Fitting a minibinder to the helices of a bacterial CZB domain

How does a small protein hold on to a long stretch of helical surface made largely of hydrocarbon? Leucine, isoleucine, valine and alanine offer no side-chain hydrogen bonds, so a partner has to match their shape closely enough to displace water, while accommodating the polar groups scattered among them. That is the problem posed by our target, a bacterial CZB domain-containing protein.

The target sequence is: MDILEKENLLKVLDYENEKVKVGLANIQSNLAESVNINQSALEEFEKIKLDFNDLVHNSQQITDDIANLNLQVNESKKKSDQMETLVKHISGLLKVIVSISDQTNLLALNATIEAARAGEYGKGFAVVANEVKELSKQTKQAAEDITKATSEILNQSSEVSSSMDASKHLCDNVKEVIDTFYEKLIQTSQSNQRSIHRISGTNDRIFMSLAKLDHVLWKVNTYLSVIRKKEIFQFVDYHNCRLGKWYYEGDGKSSFSHLKSYKELEHPHSIVHNATKKVFEHLLQNSSSFTEIEKALIEMENGSDGVFEALDKMLTQKS

Our starting binder, 65 residues long, is: MIEELKSMDFENNSPEEILEQLKDFTELYSEKIKELLRVGFKALGGKIDEEEAKEEVREIKEKYQ

Computed backbone of the complex, before any changes:
């Protein structure tokens, strides 16, 4: 292979790697946006969880209120029944008063007749007989007026009793509805918890894919730096890249630090970044053989494999 | 007495109160009739005249008002 064929091959490889880099950066941007969207969705589901707690409390309070209403309905019906019994006794006594008044009126009428037959000697007795007659007449009328009032009270008592029966039926219907609502509420709360679990797991998978893609792009940039014989991107140490920030300061620490596999990430992650640093040092020296750059690239690839393996283990152990 | 009976209502009184008032009325009614009859027998026996009977009836009506 002559020098021109080798130069043409390098131009093809440079072009290929540059186009792959652009494609992967597009995917990287989409994954980063997806992480942010999923984070916002997770926050919203946590708010909904709090709303379910409030709804459970309200449902329990409604259940207690219905139980108290049922007790009040039963007590009101009892009082209505007692009133009916007492008013029936009053009606019975009024019937006796009317009967006595009728008998007294007849006796007074007869007494008036006999007083008239006695002539002069009966005049004083007639005064008394007329007074007794008038008293019995007035007593009868008053007793009959009260009897009408007792009939009205009995009708009102019957209406109250019917209203209490309707109210009891309504309490029973509301109790059935609230019991069904409570069951649905528990089922929906459990579904929301499953959604939180799914979104959290999906977000972990997307972030791990993003972290892997960050390091694929890191490697492509390192290879392009070798092809172009210059640093084409800014070096960042393993604490300050996206995965580093996640691991030391972010959700990686809070969500994964209890897993055995979590500790397996740091070493291979440091090798990836430090190997690129070695590549850049050898590029600057100009006197270094390609053997030293090749050795550093192999170290970078071994570190990258370790990073991918550690991230996959972390996902498996958390699930 | 008669005015109290006419004025009984269930809006301002419990059924127990009405029942007690009716029992009280029955006792007063019986006593008023007894006193009126006593006046009648006095008049029939010649112990009082018509005008005296009217006055005693008026006094009884006032007593049981």
């Amino acid at each position: 292979m002559d020098i021109l064929e080798k130069e043409n091959l390098l131009k093809v490889l440079d072009y290929e790697n540059e186009k792959v880099k652009v494609g992967l950066a597009n995917i990287q941007s989409n994954l980063a946006e997806s992480v942010n969207i999923n984070q916002s969705a997770l926050e919203e589901f946590e708010k909904i969880k709090l709303d379910f707690n409030d709804l459970v409390h309200n449902s329990q309070q409604i259940t207690d209120d219905i139980a108290n209403l049922n007790l009040q309905v039963n007590e009101s019906k009892k009082k209505s029944d007692q009133m009916e019994t007492l008013v029936k006794h009053i009606s019975g006594l009024l019937k006796v008063i009317v009967s006595i008044s009728d008998q007294t009126n007849l006796l007074a009428l007869n007494a008036t007749i006999e007083a008239a037959r006695a002539g002069e000697y009966g005049k004083g007795f007639a005064v008394v007989a007329n007074e007794v007659k008038e008293l019995s007449k007035q007593t009868k009328q008053a007793a009959e007026d009260i009897t009408k009032a007792t009939s009205e009270i009995l009708n009102q008592s019957s209406e109250v009793s019917s209203s209490m029966d309707a109210s009891k039926h309504l309490c029973d219907n509301v109790k059935e509805v609230i019991d069904t609502f409570y069951e649905k509420l528990i089922q929906t709360s459990q579904s929301n918890q499953r959604s939180i679990h799914r979104i959290s797991g999906t977000n972990d998978r997307i972030f791990m894919s993003l972290a892997k893609l960050d390091h694929v792009l890191w490697k492509v940039n390192t290879y392009l730096s070798v092809i172009r014989k210059k640093e084409i991107f800014q070096f960042v140490d393993y604490h300050n890249c996206r995965l580093g920030k996640w691991y030391y300061e972010g959700d990686g620490k809070s969500s994964f630090s209890h897993l055995k596999s979590y500790k397996e990430l740091e070493h291979p992650h440091s090798i990836v970044h430090n190997a690129t640093k070695k590549v850049f040092e050898h590029l600057l020296q100009n006197s270094s053989s390609f053997t030293e750059i090749e050795k550093a690239l192999i170290e970078m690839e071994n570190g990258s494999d370790g990073v991918f393996e550690a991230l996959d283990k972390m996902l498996t152990q958390k699930s | 007495m008669i005015e109290e009976l006419k004025s009984m209502d269930f809006e301002n009184n419990s059924p127990e109160e009405i029942l007690e008032q009716l029992k009280d009325f029955t006792e007063l009614y019986s006593e008023k009739i007894k006193e009126l009859l006593r006046v009648g027998f006095k008049a029939l026996g010649g112990k009082i005249d018509e005008e005296e009977a009217k006055e005693e009836v008026r006094e009884i009506k006032e007593k049981y008002q």

All the structures and outcomes here are computed predictions, and none rests on an experimental measurement.

The binder has three helices. The first, with the loop after it, lies against the target from L135 to I153. The long second helix runs from target L86 and I90, past I97 and L135, to G124. The third sits by target K123, V127 and E131, where binder K61 makes a salt bridge with the glutamate. Each variant is made from the best design so far and compared with it.

We begin with I18T, in the binder's second helix, and the modelled interaction gets weaker. Threonine still touches target I90, as isoleucine did, but it is smaller and brings a hydroxyl to a hydrocarbon neighbor, probably a poorer match. Nearby, binder F10 picks up target I146, while binder M8 loses that residue and binder L5 loses target T139. We keep the isoleucine.

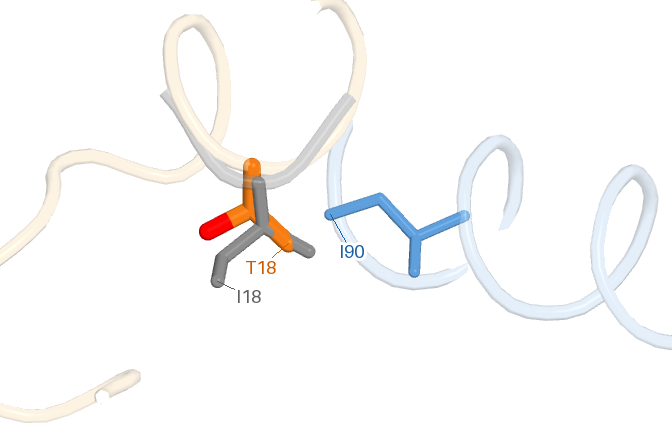
I18T beside target I90, with the old side chain in gray, the new one in orange and the target in blue. Dashes in these pictures mark polar contacts in a single prediction; the text counts only contacts that most of the models share.

With K6I, in the first helix, computed binding goes down. Lysine only grazes target A142, and isoleucine does no more, so the contacts do not explain the drop. Perhaps a branched, oily residue suits this peripheral spot less well than a soluble, helix-friendly lysine. The swap is dropped.

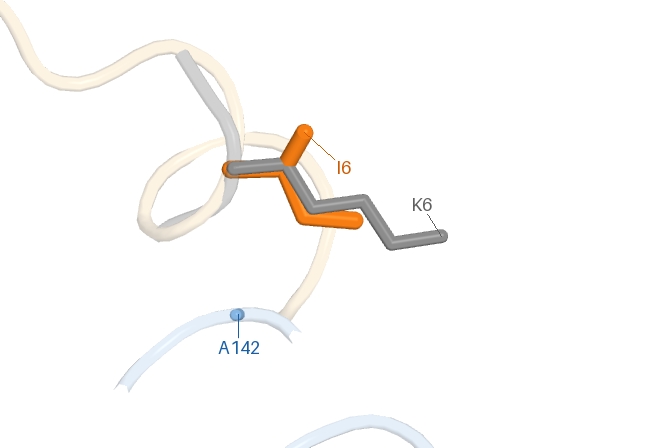
K6I beside target A142.

G40F, in the second helix, is strongly disfavored by the calculation. The glycine just brushes target F125 and V128, and with phenylalanine the binder can no longer be placed reliably. An aromatic ring might seem a natural partner for those residues, but the likely problem is space: having no side chain lets the helix come close. Glycine stays.

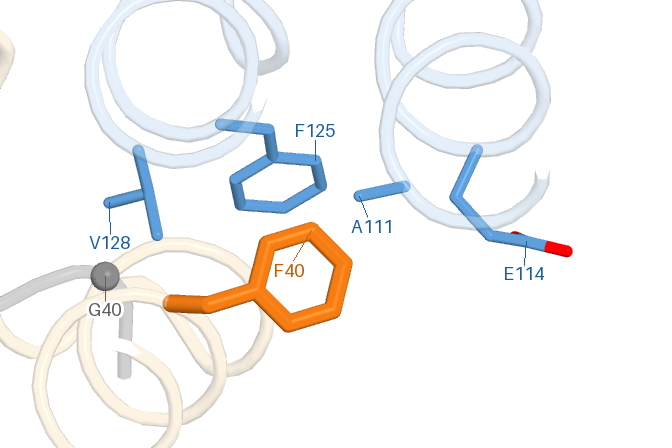
G40F with target A111, E114, F125 and V128.

The variant combining I18N and L19M is predicted to bind far worse. Both original residues rest against target I90, and after the swaps there is no dependable model of the complex. A polar amide at 18 would fit the trouble we saw with threonine, but methionine arrives with it, so we cannot divide the blame. Neither is kept.

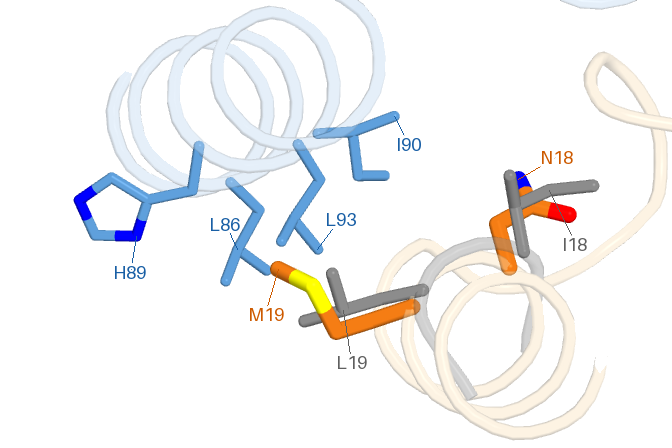
I18N and L19M with target L86, H89, I90 and L93.

For L19V alone, computed binding is essentially unchanged. Leucine touches target I90, while valine touches H89 and L93 as well. The position seems to tolerate a smaller hydrophobic residue, and having more neighbors need not mean a better fit. We continue with leucine.

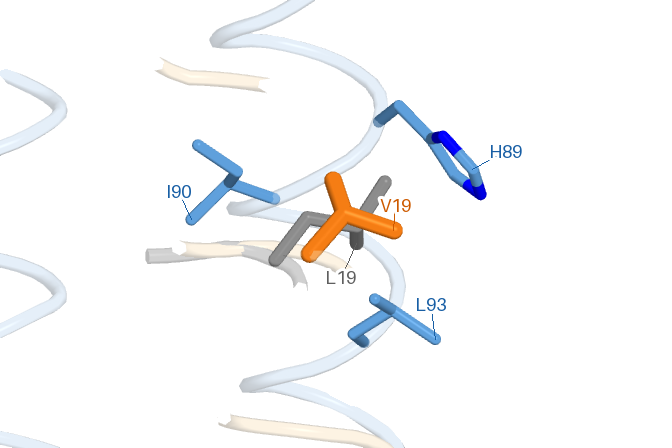
L19V with target H89, I90 and L93.

Y29L, in the middle of the second helix, makes the binder less likely to bind, by the model. Tyrosine spans target L135 and T139, whereas leucine reaches only L135. One turn along, binder I33 also loses target V132 and L135. The long, flat ring plausibly helps seat this whole stretch, and it stays.

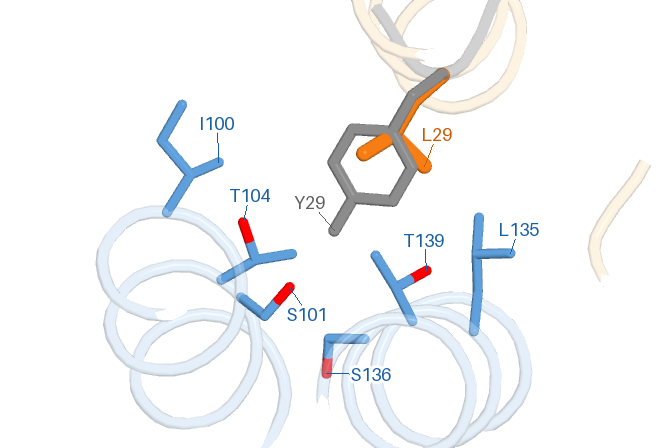
Y29L with target I100, S101, T104, L135, S136 and T139.

With F25S, the modelled interaction gets much weaker. The binder's phenylalanine lies against target I97 and T139, bridging two helices, and the serine variant yields no trustworthy arrangement. Trading a large ring for a small polar group presumably leaves a hollow in the middle of the interface. We retain F25.

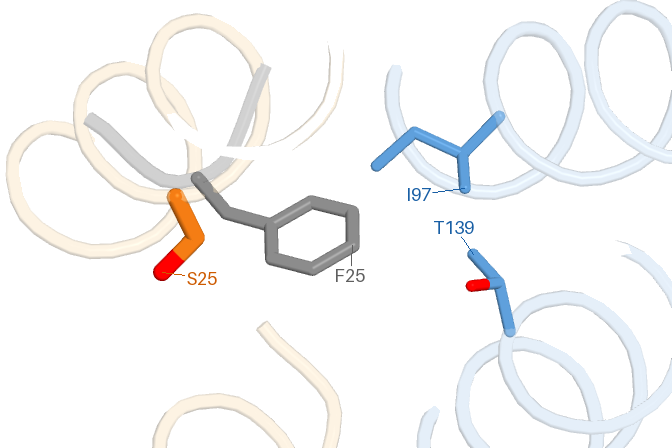
F25S with target I97 and T139.

A43I, near the end of the second helix, is predicted to bind worse. Alanine sits against target G124, and with isoleucine the binder's position becomes uncertain. A methyl group facing a glycine allows two backbones to approach closely, and a branched side chain probably holds them apart. Alanine remains.

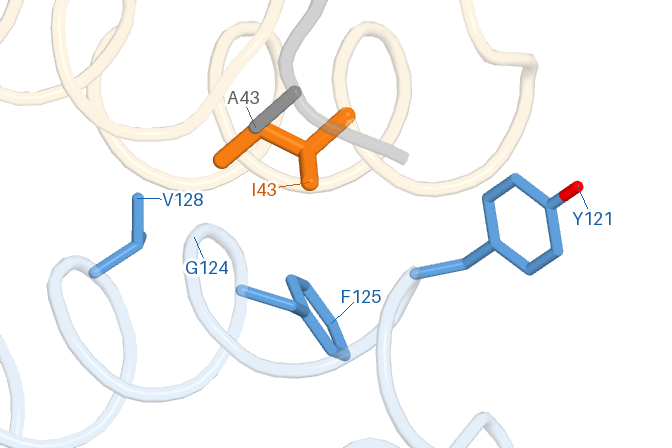
A43I with target Y121, G124, F125 and V128.

In the binder's first loop we have F10W, which the calculation disfavors. Phenylalanine nestles among target I90, A149, T150 and I153. Tryptophan keeps most of that company but loses A149, and binder I2, L5 and M8 lose target Q138, T139 and I146, respectively. The larger ring appears to nudge the whole first segment out of place, so it is discarded.

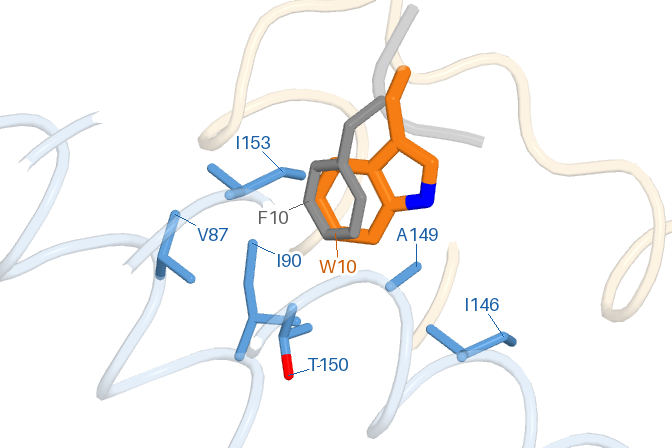
F10W with target V87, I90, I146, A149, T150 and I153.

Next door, E11K sends computed binding up. Neither glutamate nor lysine makes a persistent contact with the target, so the contacts offer no explanation. The binder is rich in acidic residues, and reversing a charge might ease repulsion within it or at long range, but that is conjecture. K11 joins the best design so far.

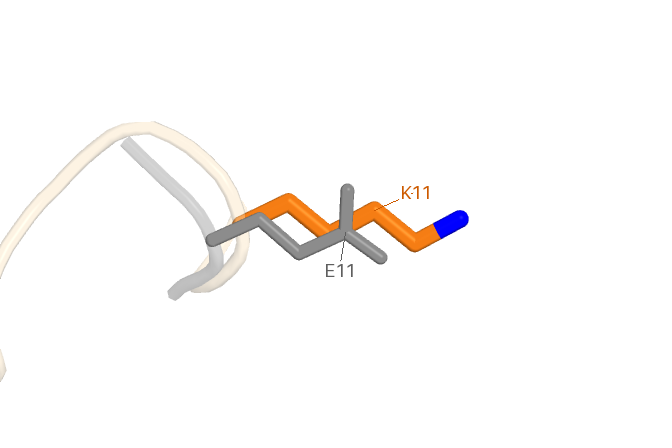
E11K, with no target residue close enough to be drawn.

Adding Q21R, in the second helix, gives a variant that is more likely to bind, by the model. Neither glutamine nor arginine settles against the target, although binder Y29 now forms a hydrogen bond with target S136. Any benefit seems indirect, perhaps through added positive charge or a slight shift of the helix. R21 is carried forward with K11.

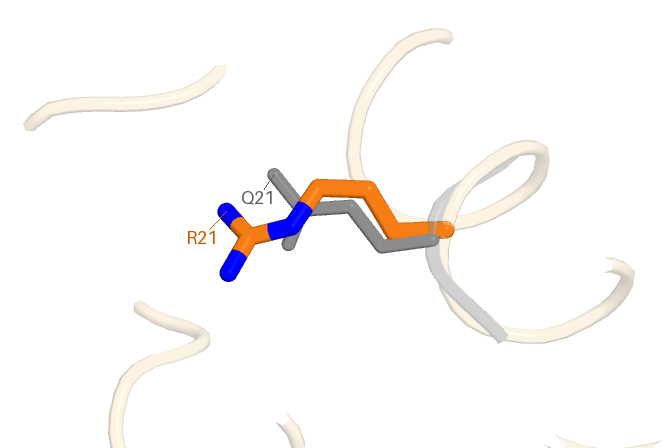
Q21R, with no target residue close enough to be drawn.

When Y29E and E50K come together, computed binding falls sharply. Glutamate at 29 still touches target L135 and makes a hydrogen bond to T139, but the ring's packing against T139 and its bond to S136 are gone. Binder I33 loses target V132 and L135, just as it did with Y29L. In the third helix, lysine at 50 keeps target K123 and adds V127. Losing the ring is a plausible cause, though placing like charges together at K123 could also hurt, and this variant cannot separate the two. Both swaps are dropped.

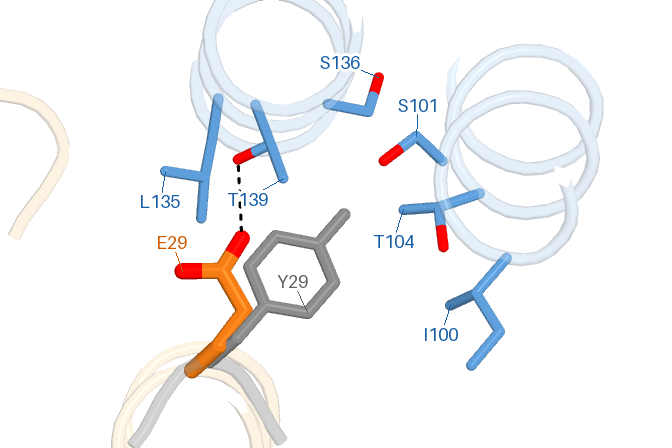
Y29E with target I100, S101, T104, L135, S136 and T139.

S30H leaves the modelled interaction about where it was. Although it follows Y29 in the second helix, neither serine nor histidine has a lasting contact with the target, which probably explains the indifference. Serine is kept.

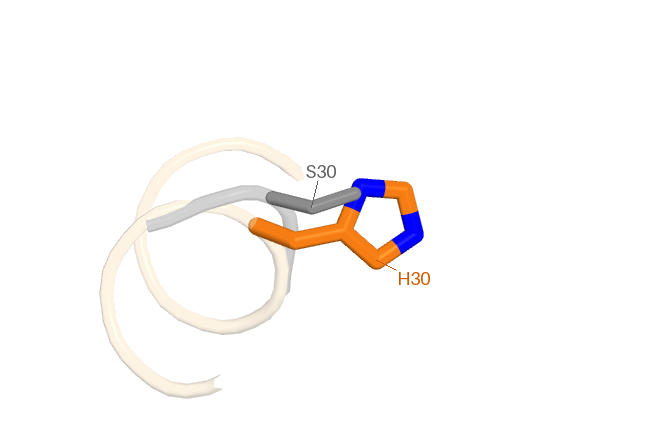
S30H, with no target residue close enough to be drawn.

The pair E16D and E50L is predicted to bind worse. Aspartate at 16 still meets target L86, and leucine at 50 still meets target K123. Binder P15 gains target M83, while binder Y29 loses its hydrogen bond to target S136. Aspartate is generally less comfortable in a helix than glutamate, and leucine gives up a negative charge beside a lysine, so either might be responsible. Both glutamates stay.

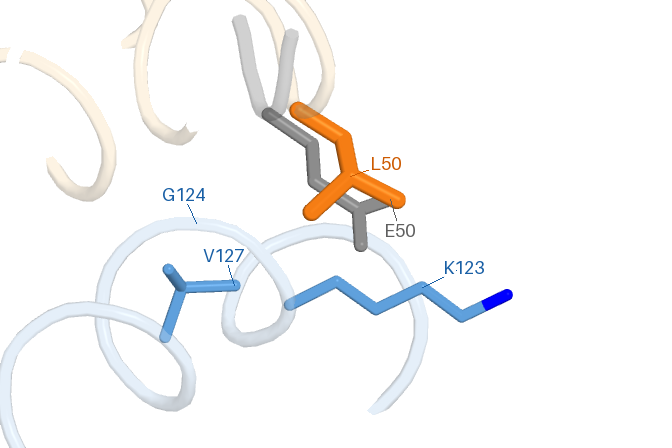
E50L with target K123, G124 and V127.

With I33V and L37F, a turn apart on the second helix, the modelled interaction gets stronger. Leucine at 37 only skims target V128, whereas phenylalanine lies among L107, A111, F125 and V132. At 33, isoleucine's contacts with target V132 and L135 give way to valine's with T104. Binder Y29 gains target I100 and moves its hydrogen bond from S136 to T104, and binder P15 gains target M83. The new ring plausibly fills an underused hydrophobic pocket while the smaller valine makes room, but neither swap is tested alone, so the credit belongs to the pair. Both are kept.

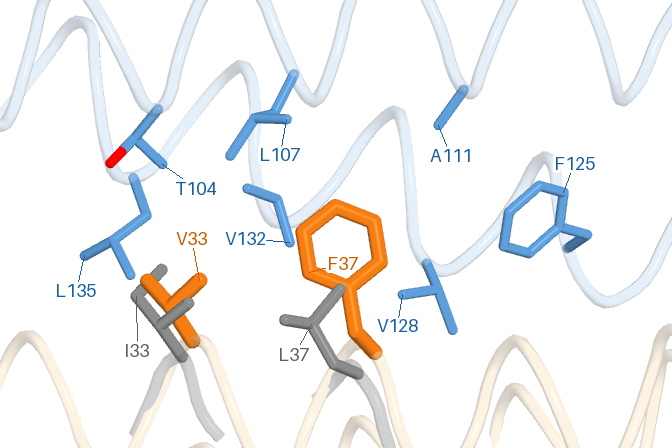
I33V and L37F with target T104, L107, A111, F125, V128, V132 and L135.

That variant is the best design overall. It carries E11K, Q21R, I33V and L37F, is predicted to bind far better than the start, and has a confidently modelled interface.

Its sequence is: MIEELKSMDFKNNSPEEILERLKDFTELYSEKVKELFRVGFKALGGKIDEEEAKEEVREIKEKYQ

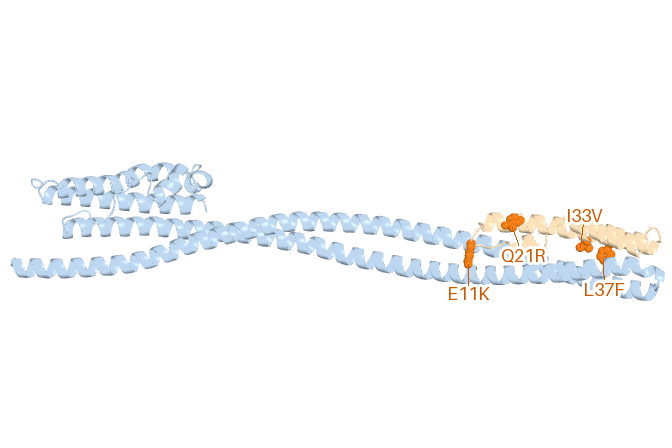
The final complex, with the target in pale blue, the binder in pale orange and the side chains that differ from the start as orange spheres.

So what does this target want? The predictions favor a long hydrophobic face whose side chains are sized to their places. On the binder, that means phenylalanine at 10 and isoleucine at 18 around target I90, leucine or valine at 19, phenylalanine at 25 across target I97 and T139, and tyrosine at 29, whose ring packs while its hydroxyl finds a polar partner. Further along, they favor valine at 33 together with phenylalanine at 37, reaching toward target L107, A111 and F125. Binder I2, L5, L22 and L36, and the salt bridge from binder K61 to target E131, also appear in both the starting and final models, though no swap tests them.

Off the interface, the calculation prefers positive residues at 11 and 21, for reasons that remain unclear. It argues against bulk at 40 and 43, where glycine and alanine approach the target around G124 and F125, and against a larger ring at 10, isoleucine at 6, smaller polar residues at 18 or 25, and giving up the ring at 29.